# An antibody Fv against a GNAT family acetyltransferase

The target is a GNAT family acetyltransferase from Lachnobacterium bovis: MLSYDDALNLNYYKKTTFTGWMQNMRFKIAKETNENDEDVFHAWIWQGPYIFALAPKDSFLEHFEPFNEDGRRATVDWINTEFEKNPLFYDKKICR

The starting Fv, numbered sequentially along each chain: VH: QVQLQESGGGLVNLGGSMTLSCVASGFGTGYRSQSWVRQTPEKTLELVAAIDRDDGKTYYPDTLKGRVTISRDNAKKTLYLQMSSLNFEDTALYYCARTHLEYNGIQYWGQGTTVTVSS VL: DIELTQSPPSLPVSLGDQVSISCRSSQSLANIFGVNFLHWYLQKPGQSPKLVIYKASNRASGVPDRFSGSGSGTDFTLKISRVAAEDLGLYFCSQSFSDLPTFGSGTKLEIK

Structure prediction before any mutation:
């Protein structure tokens, strides 16, 4: 499980992204600006073993939250929830 | 508010070329992609070209590859479509479009510009 | 290319009717997480198309709750529970599953 302390603080997202994994699940969290000039967290989940740049673009699950501390925590909660919900992410046979 | 305005349509000769422009006002950065979609006189909608916001990769239907180019000038907030070797099937209303980042569908459409190919 | 087959091509109605429009895809539009990349548009007479439903079942901003979408994989339905005058026009389904989006042939919703 990803903890709130494992994710980057808000200030880091101004210049960088956070990528990681839990078993066969991969994830990326970044700051974006939407069409209303509001900052948001944009999160992606995909099935390994691909890094973000090599993953098929139509194989993502995506999520958006406001760019604030509540949104940061909600993004982490979403990643953990999707991990627990989805058997595709539980790695019993993948040796890579 | 984002608004898209096409221009450059009109009457063109068979075998000719055209360049369409689309100016965005109220332009934000949080879209997924930009595209040109045309509507034939039979009201069929067809993708003509698309360009990804982030990596600039372009996409074209196989039937149009080689004679269609999408491009953009971010400083002018303008999207372009260049077509050559025009034929009668290219007669249509051409829309400039933006795919919504979250919805993944086209949220914003211009009013369209008409291209008519004649002999 | 992914083909989308709409039916019916024309749907005459009375105001207040409940109607359904079908869209069938030549291949599944669901990704490995079950997200269906099928969208519905309404084009009112003299206007540009307008997004009504995205990802099979989600209403776009400002769309009344009398519109609902359902279906998954290859079979999708748009339902309007109480047709109003502002709902008349040409409906299209569209897919964004592939890099090359395609559109259905359209369904004209018009007064009997």

Every structure and every judgment of binding here comes from prediction, not measurement.

## CDR-H3 and CDR-L3

Heavy E102R + light F97L comes out ahead in the prediction. Heavy R102 lies against target F64, as the glutamate did, while light L97 settles against target D58, which the phenylalanine only grazed. A positive charge may suit this acidic surface, but either mutation could be responsible. This variant becomes the parent sequence.

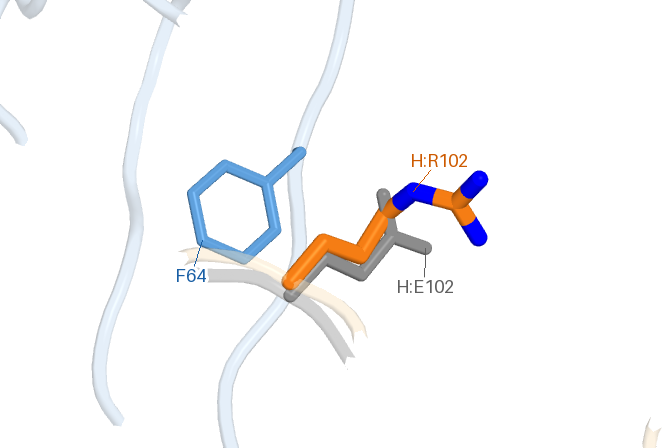
Heavy E102R beside target F64, with the old side chain gray, the new one orange and the target blue. Only one of the repeated predictions is pictured each time, with dashes for its possible hydrogen bonds; the text goes by what most predictions agree on, which may be fewer bonds.

## CDR-H2 and the surrounding loops

With heavy R53L + Y108S, the modelled interaction gets much weaker. In the parent sequence, heavy R53 forms a salt bridge with target E32 and heavy Y108 brushes target E35. The variant cannot be placed reliably, so its contacts are unknown. Leucine's inability to pair with a glutamate is one plausible cause.

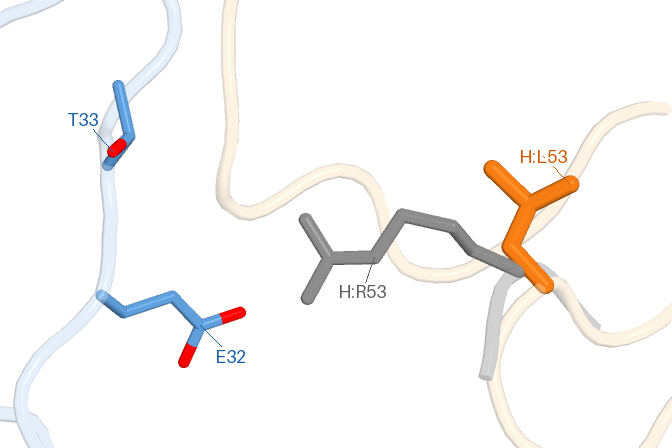
Heavy R53L, overlaid on the parent pose near target E32 and T33.

Heavy K57I + light I32P is predicted to be helpful. Heavy I57 just reaches the target's own K57, where the binder's lysine had no stable partner, so the mutation may ease repulsion between like charges. Light P32 rests against target S59, replacing glancing contacts with target Q47, S59 and L88. Light N31 also gains a hydrogen bond to the target D58 backbone, and light F33 gains contact with target W46, perhaps because proline steadies the loop. Both mutations join the parent sequence.

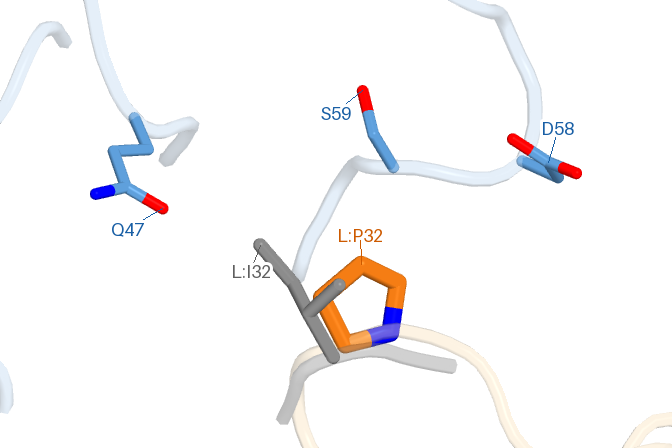
Light I32P with target Q47, D58 and S59.

Heavy G30K + L101Y falls far behind in the prediction. Heavy position 30 trades a backbone hydrogen bond with target T33 for a salt bridge with target E32, while heavy R53 loses its own bridge to that glutamate. Heavy Y101 keeps the leucine's contact with target F64 but meets N34 instead of E32, and heavy R102 gains a bridge to target E35. New salt bridges may not repay the disruption of existing contacts.

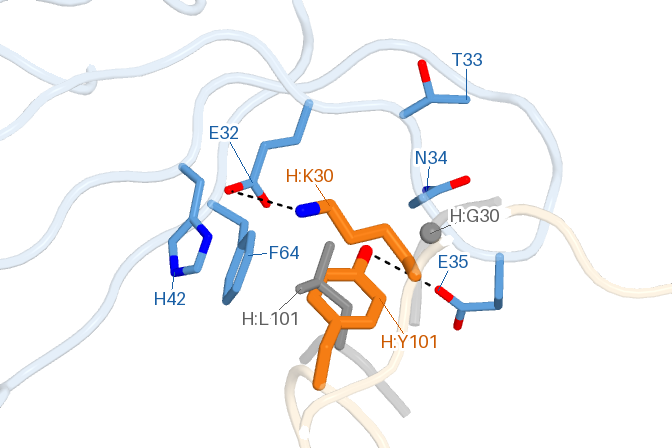
Heavy G30K + L101Y among target E32, T33, N34, E35, H42 and F64.

Heavy Y59G is predicted to be harmless. The tyrosine's hydrogen bond to target K57 disappears, and glycine offers no replacement. Since this mutation comes alone, that bond appears dispensable. The parent sequence is kept, as it is whenever a variant only draws level.

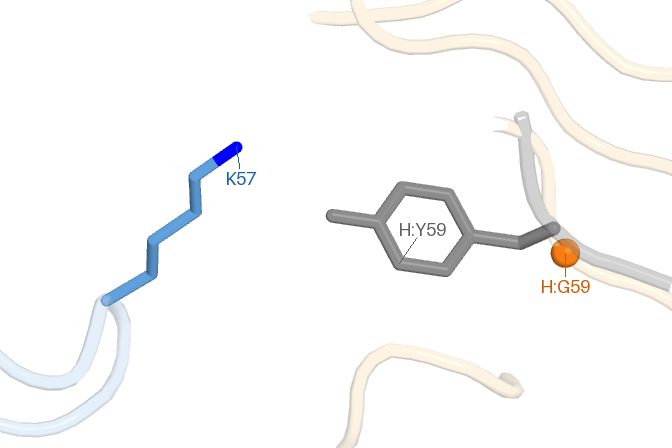
Heavy Y59G near target K57.

Heavy D55H + Y108I leaves the modelled interaction about as strong as before. Heavy D55 and D52 no longer bridge to target K57, and heavy I108 lacks the tyrosine's contact with target E35. Meanwhile, heavy G28 and T29 gain hydrogen bonds to target D37, which may offset the losses.

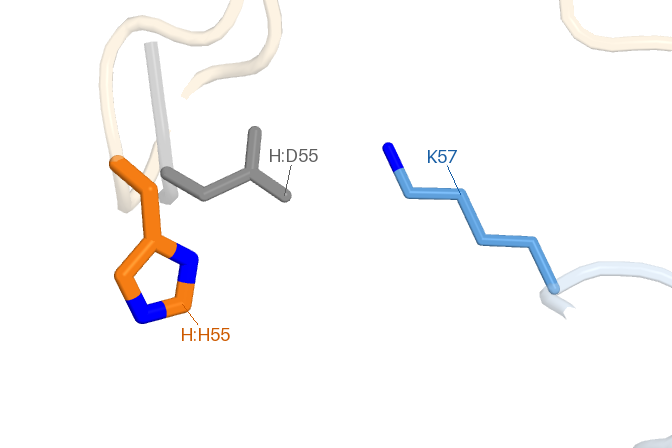
Heavy D55H near target K57.

## The light-chain loops and CDR-H1

Heavy Y108N + light N31L is predicted to be very harmful. In the parent sequence, heavy Y108 leans on target E35 and light N31 hydrogen-bonds to the backbone of target D58 and F60. No trustworthy complex emerges for the variant. Leucine's side chain cannot make those bonds, and the previous variant tolerates losing heavy Y108, so suspicion falls on light N31L, though it is not tested alone.

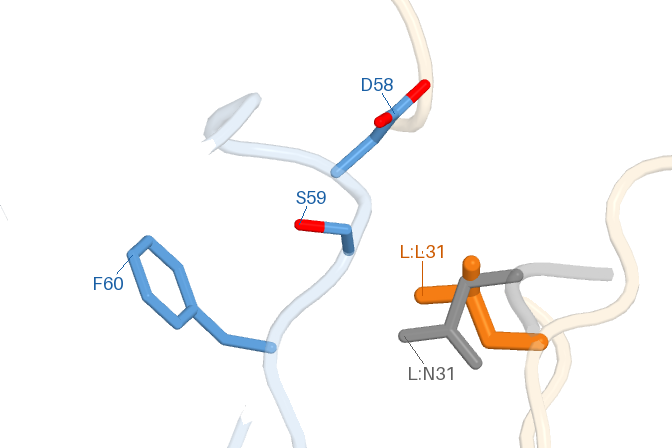
Light N31L, overlaid on the parent pose beside target D58, S59 and F60.

Heavy Y31N + light L97S comes out roughly level in the prediction. Heavy position 31 loses a faint contact with target E35, and light S97 hydrogen-bonds to target D58 instead of packing against it. Heavy R32 leaves target E62 for E35 and the T33 backbone, and the heavy T29 backbone bonds to target D37. The bridge from heavy D55 to target K57 goes, as does the contact of light P32 with target S59. Gains and losses seem to cancel.

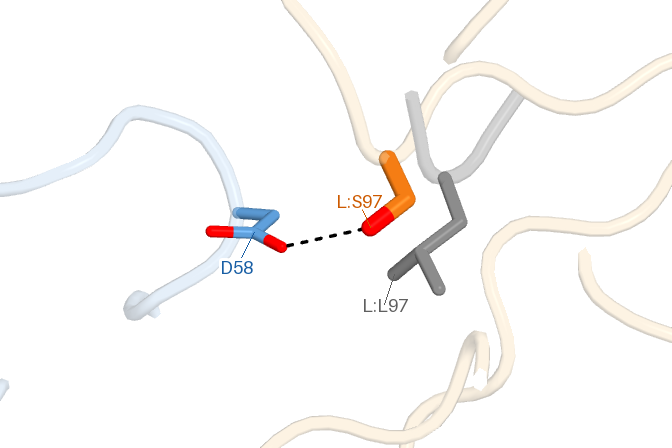
Light L97S beside target D58.

For heavy T29R + light V35I, predicted binding hardly changes. Heavy T29 skims target T33 and D37, whereas the arginine skims only T33 and finds no salt bridge. The larger light I35 fits more closely against target L61, with no evident net benefit.

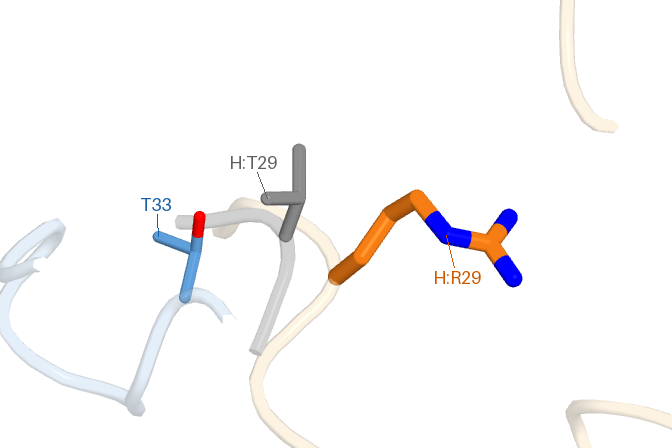
Heavy T29R near target T33.

Heavy G28N + light F33K makes the modelled interaction much weaker. In the parent sequence, heavy G28 only grazes target E35 and D37, whereas light F33 nestles among target I45, W46, S59, F60, L61 and F89. The variant's binding position is uncertain, but replacing an aromatic ring with a charge in this largely hydrophobic patch is the likelier cause.

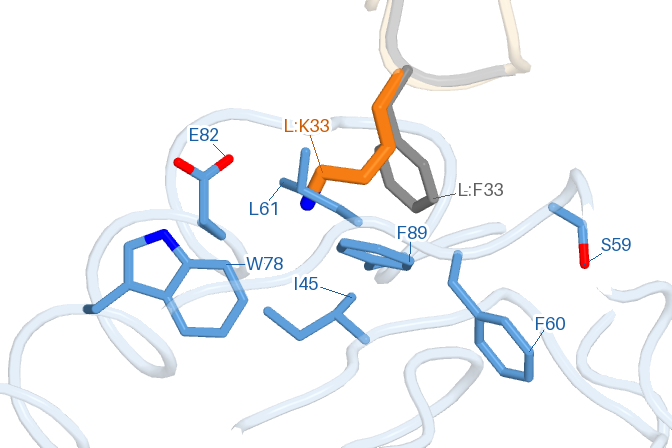
Light F33K, overlaid on the parent pose among target residues including I45, F60, L61 and F89.

Heavy Y31F is predicted to be neutral. Removing the hydroxyl loses only a marginal contact with target E35. Together with the earlier asparagine variant, this suggests that heavy position 31 contributes little.

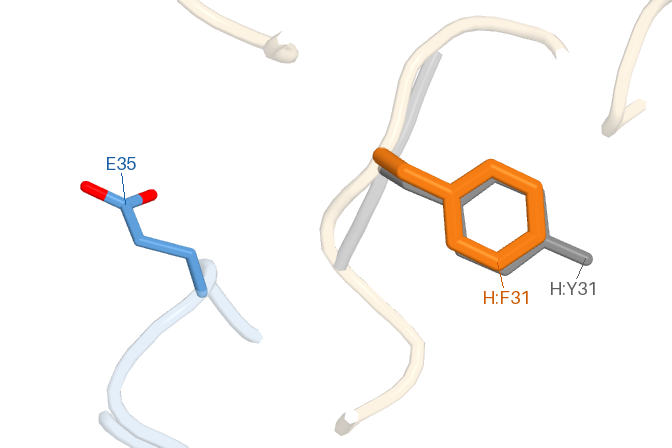
Heavy Y31F near target E35.

Heavy G28N + R32S comes out behind in the prediction. Heavy N28 now sits against target D37, but serine cannot keep the salt bridge from heavy R32 to target E62. That loss is tolerated when the arginine finds other partners, so having no substitute may be the cost here. Heavy G28N also appears in the much larger setback with light F33K, which strengthens the case against that lysine.

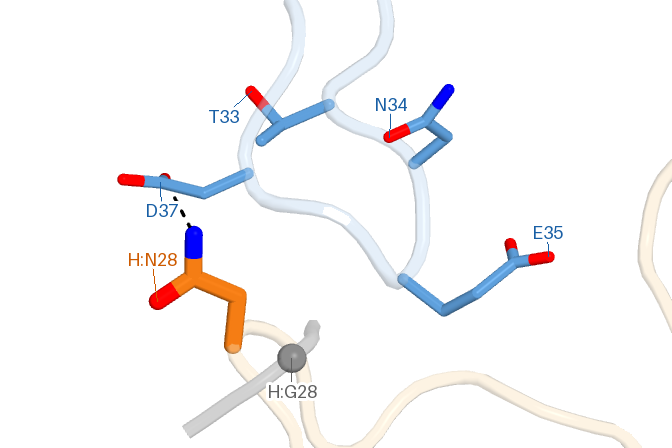
Heavy G28N with target T33, N34, E35 and D37.

## Around target E32 to E35 and K57

With heavy G30F, the modelled interaction gets stronger. Glycine's backbone hydrogen bond to target T33 gives way to a ring lying against target E32, T33, N34, V40 and F64, and heavy L101 gains contact with target H42. The gain belongs to this single mutation, probably because the ring fills space beside nonpolar side chains. Unlike the earlier lysine variant, this one preserves the bridge from heavy R53 to target E32. It becomes the parent sequence.

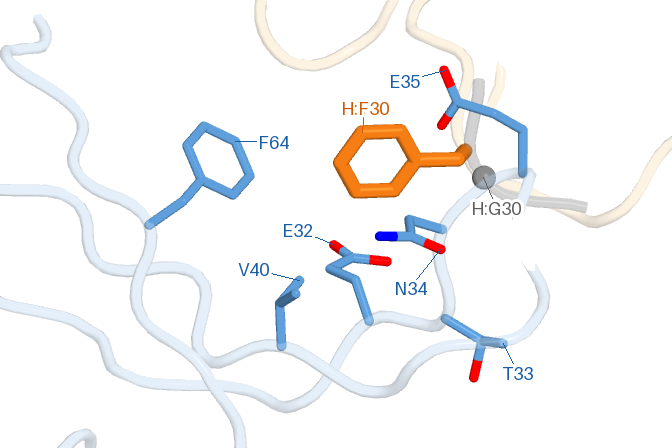
Heavy G30F among target E32, T33, N34, E35, V40 and F64.

Heavy D55T + Y108R is predicted to be harmful. Heavy D55's salt bridge to target K57 and heavy Y108's hydrogen bond to target E35 vanish, neither replacement finds a lasting partner, and heavy F30 loses contact with target T33. Heavy D55H + Y108I alters the same positions without predicted cost, but in an earlier parent sequence and with new bonds to target D37, which may explain the difference.

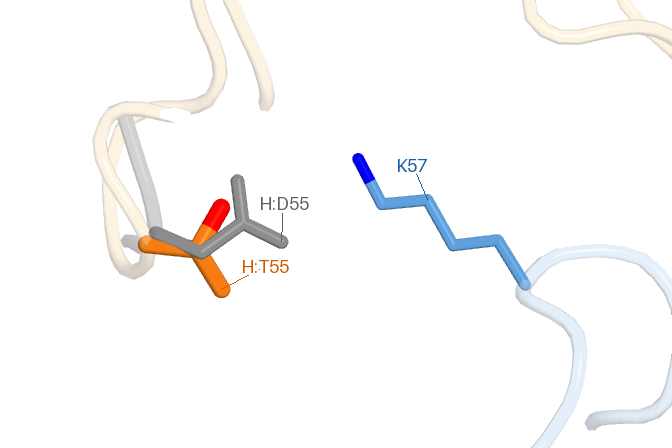
Heavy D55T near target K57.

Heavy G28S + light P101Y comes out about even in the prediction. The serine adds contact with target E35 where glycine had no stable partner, and light position 101 engages the target neither before nor after. Neither mutation is carried forward.

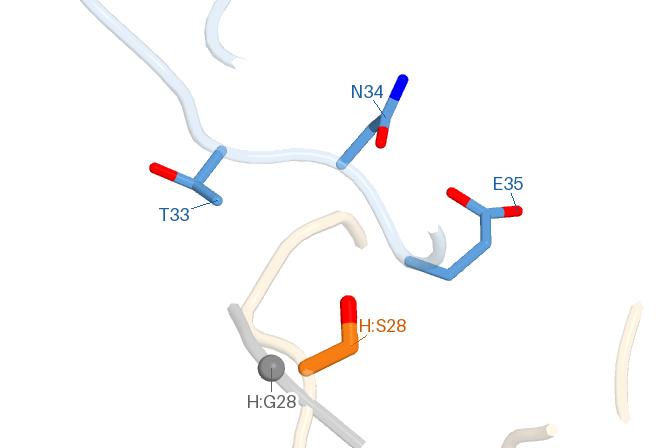
Heavy G28S with target T33, N34 and E35.

## The interface as a whole

The best design carries heavy G30F + K57I + E102R and light I32P + F97L, and comes out far ahead of the start in the prediction, with a confidently modelled interface.

Its sequence: VH: QVQLQESGGGLVNLGGSMTLSCVASGFGTFYRSQSWVRQTPEKTLELVAAIDRDDGITYYPDTLKGRVTISRDNAKKTLYLQMSSLNFEDTALYYCARTHLRYNGIQYWGQGTTVTVSS VL: DIELTQSPPSLPVSLGDQVSISCRSSQSLANPFGVNFLHWYLQKPGQSPKLVIYKASNRASGVPDRFSGSGSGTDFTLKISRVAAEDLGLYFCSQSLSDLPTFGSGTKLEIK

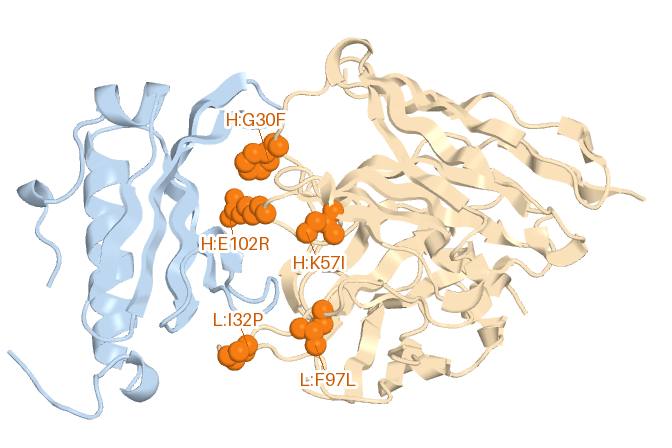
The final complex, with the target pale blue, the binder pale orange and the side chains that differ from the start as orange spheres.

The predictions favor an aromatic anchor on each chain: light F33 in the hydrophobic patch around target W46, F60 and F89, and heavy F30 against target V40 and F64, supported by heavy L101. They also favor polar groups matched to their partners: light N31 at the backbone of target D58 and F60, and heavy R53 and R32 opposite target E32 and E62. Heavy I57 and R102 and light P32 and L97 belong to favorable pairs of mutations. Of all these preferences, only heavy F30 is isolated by a single mutation.

Heavy positions 31 and 59 look tolerant, and extra contact at heavy 28 or light 35 brings no evident gain. The predictions argue against a charge at light 33, leucine at light 31 or heavy 53, serine at heavy 32, and lysine at heavy 30 combined with tyrosine at heavy 101. They favor keeping heavy D55 and Y108 paired with target K57 and E35 unless other contacts compensate.